# Substitutions in an antibody Fv against a Rhodoblastus HPt domain-containing protein

The starting design was an antibody Fv set against a short loop and neighbouring helices of an HPt domain-containing protein from Rhodoblastus. All structures and binding effects described here were computed, not measured.

Target sequence: MSLAHDEQNRSAPSCPIDLVHLSRQTMGDRALEHEVLALFERQASHIGGKLTTLETGADHVVRADLAHKLKGSARAVGAFAVAKAAENYEHSARAGLMRAMDSRQLQEALAEALGALRELNG

Starting design: VH: EVQLVESGGGLVQPGGSLRLSCAASGFTFSSYIIHWVRQAPGKGLEWVASINPSNGITSYADSVKGRFTISADTSKNTAYLQMNSLRAEDTAVYYCARTNISRSRRRSTDRGLDYWGQGTLVTVSS VL: DIQMTQSPSSLSASVGDRVTITCRASQSDFSFLAWYQQKPGKAPKLLIYSATNLQSGVPSRFSGSRSGTDFTLTISSLQPEDFATYYCQQRSLNGIFTFGQGTKVEIK

Here is the predicted structure of the unmutated complex.
């Protein structure tokens, strides 16, 4: 059913961080959840910035490794849109490609997740 | 003062079952995650399972998933490990240990396993 | 699953020596690492939590450090009571706790 596929693909990201997932991973330890989110915020900001800088060069192995790290961290905290965008970015970078769509989608996912983190931590 | 006392260990045949108990005293039970950690004779430490008694959330090592069940009874300040379908490789001293659940951003969020019981021996042998 | 590579598996040292034990995590995400000491026939004892924090009652000659996924336990001046087996332990964000294989510190 093509409409069912389209509806699944059109799901708006209303919560870039899956808080149920995070609660399971921290066993409901609220203080640990806050620390983990703060750590992810710092790492995601750092990697996002480095990827932007490296995209002006040609260092595809370093870009792929950074995206791989971001993918793992994002999955751990429940930032699944970031994880998927990082996976796509990693795949292209390892193939020696710099796709504008992959870079744009990663930066958009990061911006949404980091914005949500400000609200959760505020 | 703080105590974690394990019991229920013993000799059991492969395929058998045992239930271990970890009786806690000297602290607020619901403020700690309770862990089971085992150590086979002459070997290192292996985490088995954990429970947060305040909300019932559990976690298990892959080696015991589907065979072991951790539970807690807050009215008795006791955690349990139900071990089913036991295998020879489950032979170990089983320790109960605790981790403080931080309630404040000023404290470190992961305090490690800060108190351990003395362990109970489980032997799985034909 | 996360794997902890602890090294060395054993070492021989004299009283007064500086001893260094390392653990490497297989992932560089939000690893919370602790160090434990265990003497034969006894339960483990927590030394260091969150990579660098000294547990109350533990002598100041013990310290922990981190560089990326590499974690180090240092004993600045080994004492007779420090001959034991040492374990690192990681708590990952997937609710899994993993111990290193252990390092036996023996008298030379």
């Amino acid at each position: 059913m093509s409409l069912a596929h389209d509806e699944q693909n059109r799901s708006a990201p209303s919560c870039p961080i899956d808080l149920v997932h995070l609660s399971r991973q921290t066993m409901g330890d609220r203080a640990l959840e806050h620390e983990v989110l703060a750590l992810f915020e710092r790492q995601a900001s750092h990697i996002g910035g480095k990827l932007t800088t490296l995209e002006t060069g040609a260092d595809h192995v370093v870009r792929a490794d950074l995206a791989h790290k971001l993918k793992g961290s994002a999955r751990a905290v429940g930032a699944f849109a970031v994880a998927k965008a990082a996976e796509n970015y990693e795949h292209s970078a390892r193939a020696g490609l710099m796709r504008a769509m992959d870079s744009r989608q990663l930066q958009e996912a990061l911006a949404e997740a980091l914005g949500a983190l400000r609200e959760l931590n505020g | 003062e703080v105590q974690l006392v394990e019991s229920g260990g013993g000799l059991v045949q492969p395929g058998g079952s045992l239930r271990l108990s970890c009786a806690a005293s000297g602290f607020t039970f619901s403020s700690y995650i309770i862990h089971w950690v085992r150590q086979a004779p002459g070997k290192g430490l292996e985490w088995v399972a954990s429970i947060n008694p305040s909300n019932g959330i559990t976690s298990y090592a892959d080696s015991v998933k589907g065979r072991f069940t951790i539970s807690a009874d807050t009215s008795k300040n006791t955690a349990y490990l139900q071990m089913n379908s036991l295998r020879a490789e489950d032979t170990a001293v089983y320790y109960c240990a605790r981790t403080n659940i931080s309630r404040s951003r000023r404290r470190s969020t992961d305090r490690g396993l800060d108190y351990w019981g003395q362990g109970t021996l489980v032997t799985v042998s034909s | 699953d996360i794997q902890m590579t602890q090294s060395p598996s054993s070492l021989s040292a004299s009283v007064g020596d500086r001893v260094t034990i390392t653990c490497r995590a297989s992932q560089s995400d939000f690893s919370f690492l602790a160090w434990y000491q265990q003497k034969p026939g006894k339960a483990p004892k927590l030394l260091i939590y969150s990579a660098t924090n000294l547990q109350s009652g533990v002598p100041s000659r013990f310290s922990g450090s981190r560089s990326g996924t590499d974690f180090t336990l240092t004993i600045s001046s080994l004492q007779p009571e420090d001959f034991a087996t040492y374990y690192c332990q990681q708590r990952s964000l997937n609710g899994i706790f993993t111990f290193g294989q252990g390092t036996k510190v023996e008298i030379k």

The prefixes H: and L: mark the binder's heavy and light chains, and unprefixed residues belong to the target. Numbering is sequential along each chain.

The heavy chain held the target loop. H:I33, H:S50, H:N52 and H:I57 surrounded M27, whose backbone formed hydrogen bonds with H:N52 and H:N55. In CDR-H3, H:I101 met D29, and H:T109 met A31 and L32. The light chain covered the helices, with L:F30 against L39, F40, S73 and V77, L:F32 against L32, E35, V36 and L39, and L:L93 against V36 and A76. L:R91 hydrogen-bonded to the T26 backbone, and the L:N94 backbone to Q25.

## 1. H:N55->D/L:F30->W

H:N55 in CDR-H2 had bonded to the M27 backbone, and L:F30 in CDR-L1 had covered the largely nonpolar patch around F40. With aspartate and tryptophan there, the complex was predicted to be less stable. No reliable pose emerged, so neither substitution could be singled out.

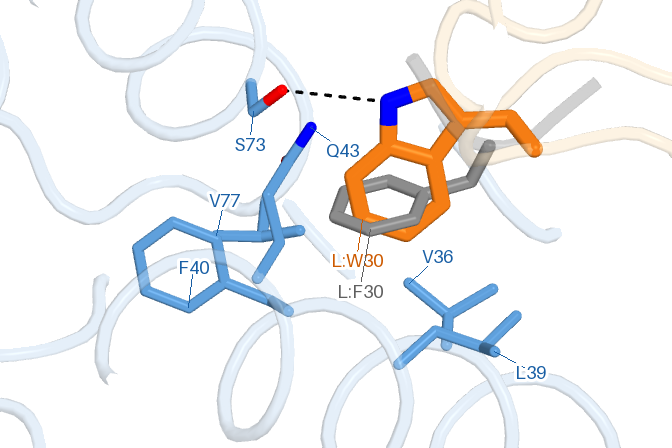
L:F30->W beside target V36, L39, F40, Q43, S73 and V77, with the old side chain gray, the new one orange and target residues blue. Dashes in these pictures mark polar contacts in a single prediction; the text goes by what most predictions agree on, which may be fewer bonds.

## 2. H:I33->A/L:F32->W

H:I33 in CDR-H1 had touched M27, while L:F32 in CDR-L1 lay along the helix bearing E35. The predicted effect of the pair was a tighter hold, and this candidate became the running best.

L:W32 stayed against L32, E35 and V36 and added a hydrogen bond to E35, presumably through the indole NH that phenylalanine lacks. H:A33 made no lasting contact. H:S102 gained backbone hydrogen bonds to D29 and R30, as did H:S104 to A31, while L:R91 lost its bond to T26. The new bonds may explain the gain, but the substitutions were not tested separately.

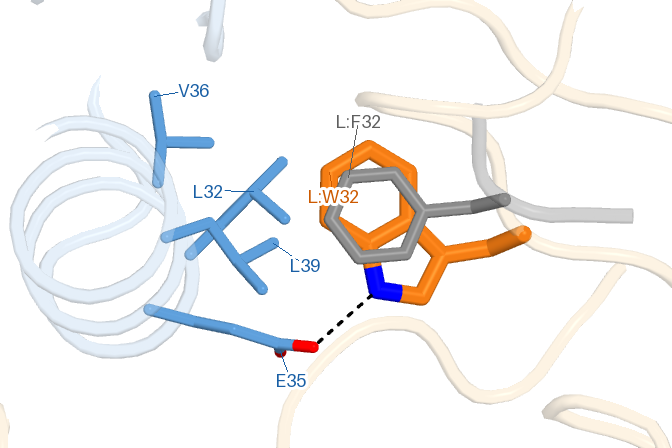
L:F32->W beside target L32, E35, V36 and L39.

## 3. H:I51->W/H:R105->Q

H:I51 in CDR-H2 had only grazed M27, whereas H:R105 in CDR-H3 lay against R30 and H34 and hydrogen-bonded to H34 and the L120 backbone. With both substitutions applied, binding was predicted to go down sharply. The complex could not be modelled with confidence. Glutamine may have lacked arginine's reach, or tryptophan may have distorted CDR-H2.

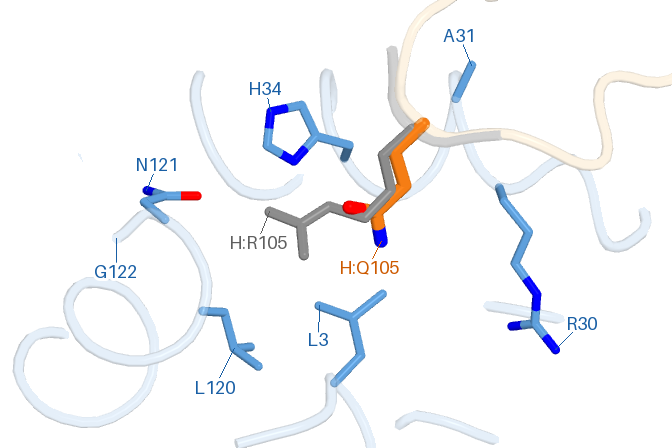
H:R105->Q with target residues including R30, H34 and L120.

## 4. H:I101->P/H:T109->H

In CDR-H3, H:I101 had rested on D29, and H:T109 had touched A31 and bonded to E35. Given these substitutions, computed binding dropped steeply. No dependable pose was available to explain this, although proline's rigidity or histidine's bulk could have reshaped the loop.

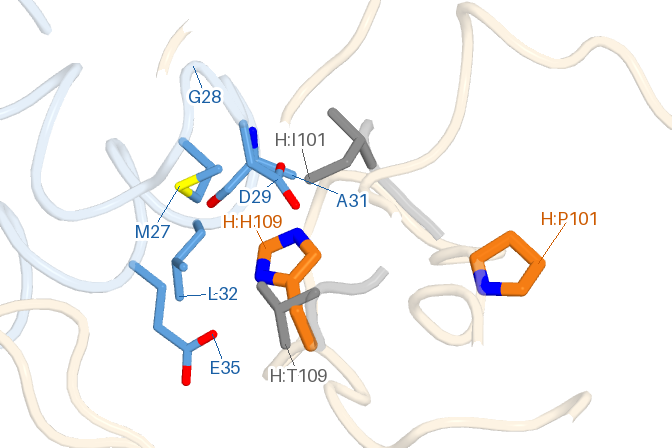
H:I101->P/H:T109->H with target residues including D29, A31, L32 and E35.

## 5. L:L93->I

L:L93 in CDR-L3 had contacted Q25, V36, A76 and V77. The isoleucine variant's predicted affinity stayed about level with the running best, and it was not retained.

L:I93 kept the nonpolar partners but not Q25. Also lost were the H:S104 bond to A31, a salt bridge from L:D29 to K69, and the L:F30 contact with F40. Either aliphatic side chain apparently served this patch.

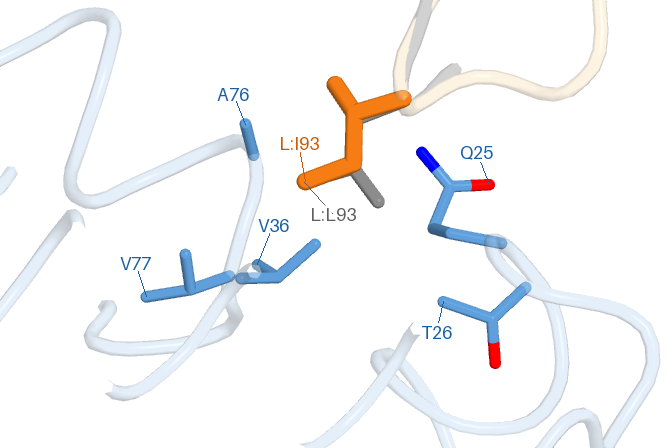
L:L93->I beside target Q25, T26, V36, A76 and V77.

## 6. H:N55->Y/L:F30->N

H:N55 had bonded to the M27 backbone, and L:F30 had nestled among V36, L39, F40, S73 and V77. Built from the running best, this variant was predicted to be the weaker binder.

H:Y55 merely brushed G28 and R30, and L:N30 hardly reached L39. L:L93 lost V77, though L:R91 picked up T26. Losing the backbone bond and putting a small polar residue over a hydrophobic patch could each have contributed.

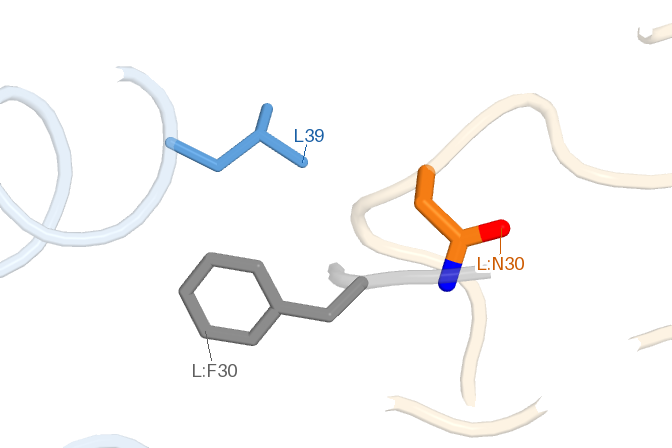
L:F30->N near target L39, with the old binder superimposed on the new pose.

## 7. H:R107->K/H:S108->D

In CDR-H3, H:R107 had no persistent target contact and H:S108 only skimmed A31. With lysine and aspartate in their place, the complex was expected to be about as stable as before, and the running best stood. Both new residues were marginal to A31, probably too peripheral to matter.

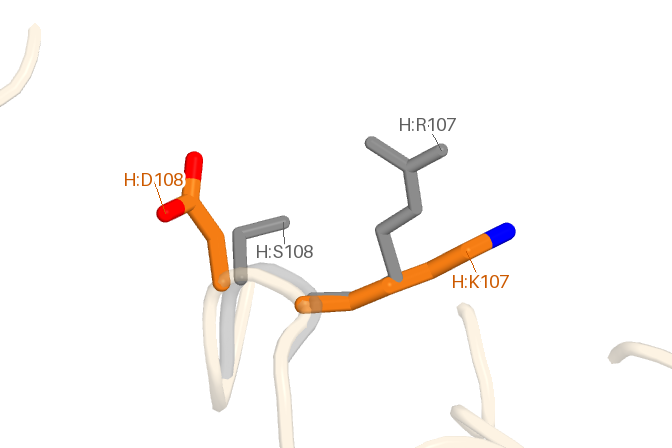
H:R107->K/H:S108->D, with no target residue near enough to draw.

## 8. H:S102->N

H:S102 in CDR-H3 had bonded through its backbone to D29 and R30. The modelled hold with asparagine was neither tighter nor looser, and the substitution was set aside. H:N102 preserved those bonds and also touched A31, consistent with an interaction resting mainly on the backbone.

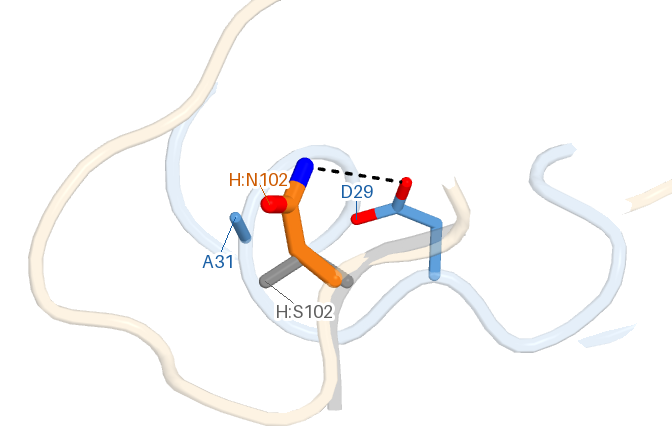
H:S102->N beside target D29 and A31.

## 9. H:S104->D/L:G95->P

H:S104 in CDR-H3 had shared a backbone hydrogen bond with A31, and L:G95 in CDR-L3 had grazed Q25. With both applied, the substitutions were predicted to raise binding, and they were carried forward.

H:D104 only brushed R30 and A31, and L:P95 had no consistent partner. Elsewhere, L:D29 gained a bond to S73 and L:F30 reached A76, while H:N52 lost its packing against M27. These contacts did not clearly explain the gain. Proline may have stiffened CDR-L3, or aspartate may have complemented the charge of R30.

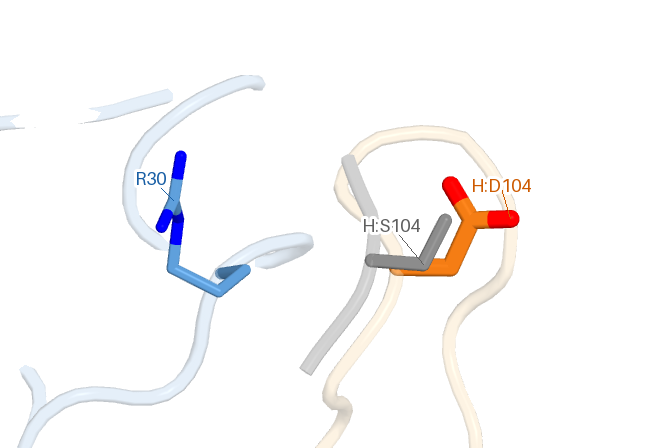
H:S104->D beside target R30.

## 10. H:S102->F

H:S102 now touched A31 and had a side-chain hydrogen bond to D29 besides its backbone bonds. Given phenylalanine, predicted binding stayed level, leaving the running best unchanged.

H:F102 kept the R30 backbone bond and lay against D29 and A31. H:N52 regained its M27 packing, and H:R105 left R30. Added packing may have offset the lost bonds to D29.

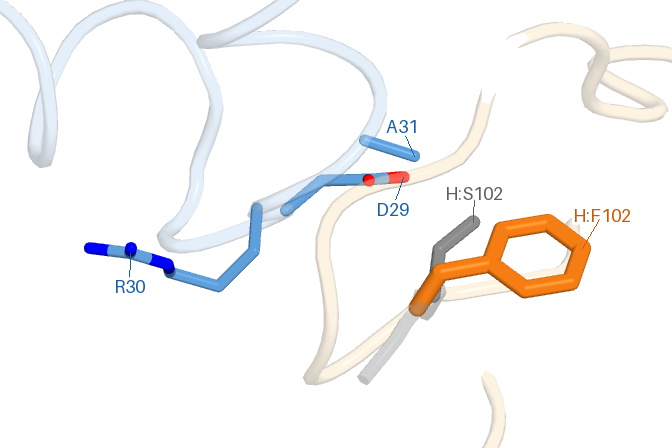
H:S102->F beside target D29, R30 and A31.

## 11. H:S50->F/L:W32->Y

H:S50 in CDR-H2 had bordered M27, while L:W32 spanned L32, E35, V36 and L39 and bonded to E35. This variant's predicted affinity sank far below the running best.

L:Y32 kept the E35 bond but lost V36 and L39, and L:F30 lost S73. H:F50 still met M27, now joined by H:T99 and H:I101, and H:I57 reached S23. The smaller ring may have covered the helix too poorly, or phenylalanine may have crowded M27 into a less favorable position.

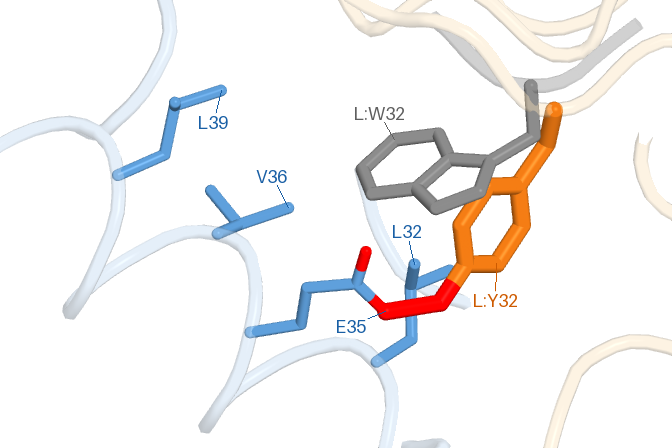
L:W32->Y beside target L32, E35, V36 and L39.

## 12. H:N52->Y/H:I101->S

H:N52 in CDR-H2 had bonded to the M27 backbone, and H:I101 had leaned on D29. Compared with the running best, the variant was modelled as much the weaker binder.

H:Y52 touched M27 and G28 without that bond, and H:S101 made no sustained contact. H:S102 lost its backbone bonds and H:R105 left R30, although L:P95 reached M27. New packing apparently could not replace the hydrogen bonds along the target loop.

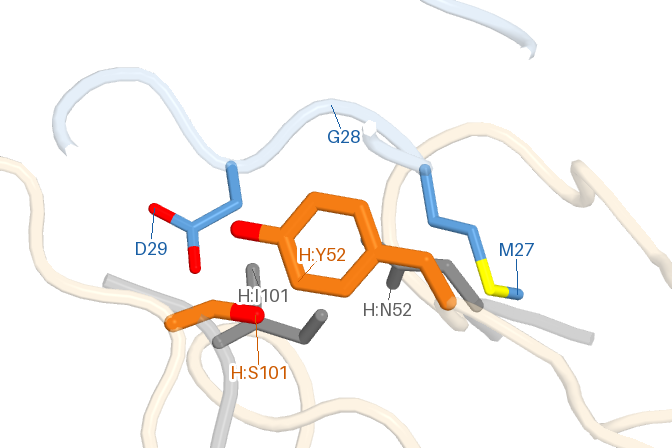
H:N52->Y/H:I101->S beside target M27, G28 and D29.

## 13. H:S102->I/H:S108->Y

H:S102 had bonded to D29 and R30, while H:S108 scarcely reached A31. With isoleucine and tyrosine, the complex was predicted to be less stable.

H:I102 disengaged, and H:Y108 settled on D29, A31 and L32. H:R105 traded R30, H34 and L120 for A31 and a salt bridge with D29, and H:N52 regained its M27 packing. CDR-H3 seemed to have rearranged unfavorably. Since H:F102 had been tolerated, isoleucine's branching or the added tyrosine was a likelier cause than size at that position.

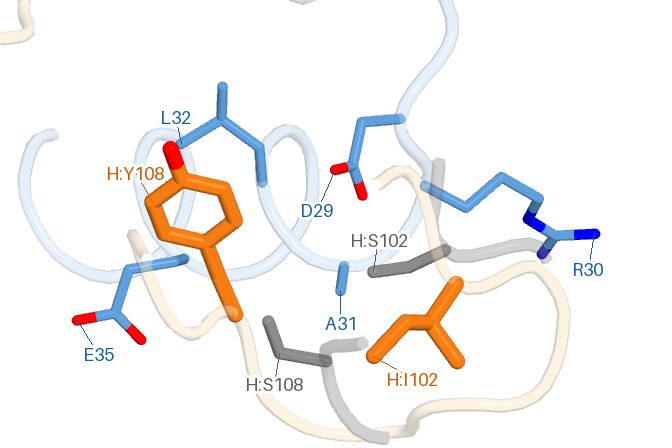
H:S102->I/H:S108->Y beside target D29, R30, A31, L32 and E35.

## 14. L:N94->P

In the running best, L:N94 in CDR-L3 made only glancing contact with Q25. The computed effect of proline was a tighter hold, and the substitution was kept.

L:P94 was just as marginal to Q25. However, H:T109 gained contacts with A31 and L32 and a hydrogen bond to E35, while L:W32 lost L39 and L:L93 lost A76. The benefit was probably indirect, perhaps because adjacent prolines constrained CDR-L3 and adjusted how the Fv sat.

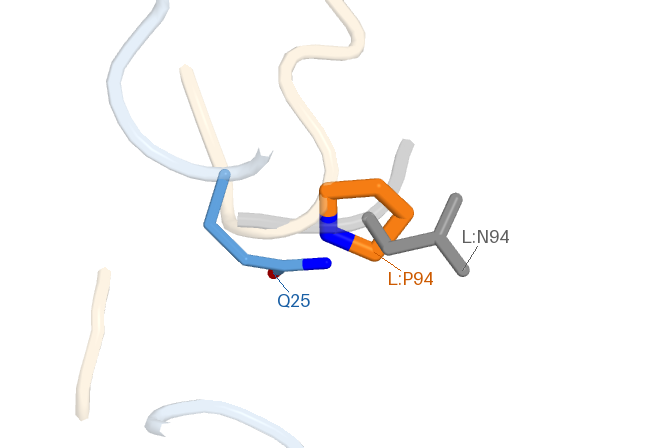
L:N94->P beside target Q25.

## The resulting design and the target's preferences

Candidate 14 was the overall best, carrying H:I33->A/H:S104->D/L:F32->W/L:N94->P/L:G95->P. It was predicted to bind far better than the starting design, with a confidently modelled interface.

Final design: VH: EVQLVESGGGLVQPGGSLRLSCAASGFTFSSYAIHWVRQAPGKGLEWVASINPSNGITSYADSVKGRFTISADTSKNTAYLQMNSLRAEDTAVYYCARTNISRDRRRSTDRGLDYWGQGTLVTVSS VL: DIQMTQSPSSLSASVGDRVTITCRASQSDFSWLAWYQQKPGKAPKLLIYSATNLQSGVPSRFSGSRSGTDFTLTISSLQPEDFATYYCQQRSLPPIFTFGQGTKVEIK

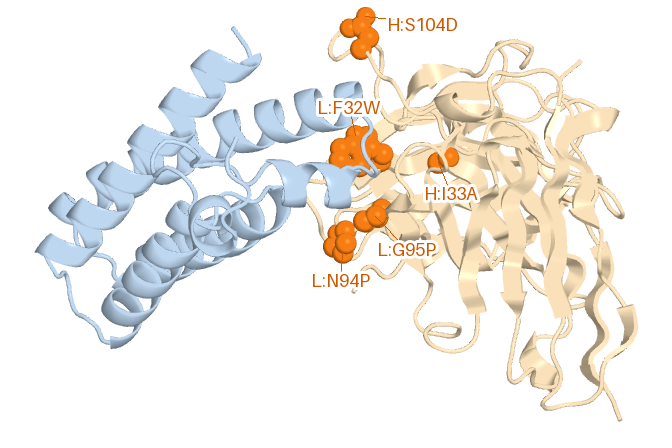
The whole final complex, with the target pale blue, the binder pale orange and side chains differing from the start as orange spheres.

On the target helices, the predictions favored broad hydrophobic cover: phenylalanine at L:30 over the F40 and V77 patch, tryptophan at L:32 to cover V36 while bonding to E35, and leucine or isoleucine at L:93. At the edge, acidic L:D29 paired with K69 and Q43. Proline was favored at L:94 and was part of a favorable pair at L:95.

Around the target loop, they favored a small H:S50 and aliphatic H:I57 beside M27, with asparagines at H:52 and H:55 bonding to its backbone. CDR-H3 supplied H:I101 against D29, the H:S102 backbone for D29 and R30, the long H:R105 for H34 and L120, and the hydrogen-bonding H:T109 for E35.

The predictions disfavored candidates that put bulky aromatics into CDR-H2, shrank the CDR-L1 aromatics or disturbed the CDR-H3 contacts. All those losses came from paired substitutions, so the share of each position remained uncertain.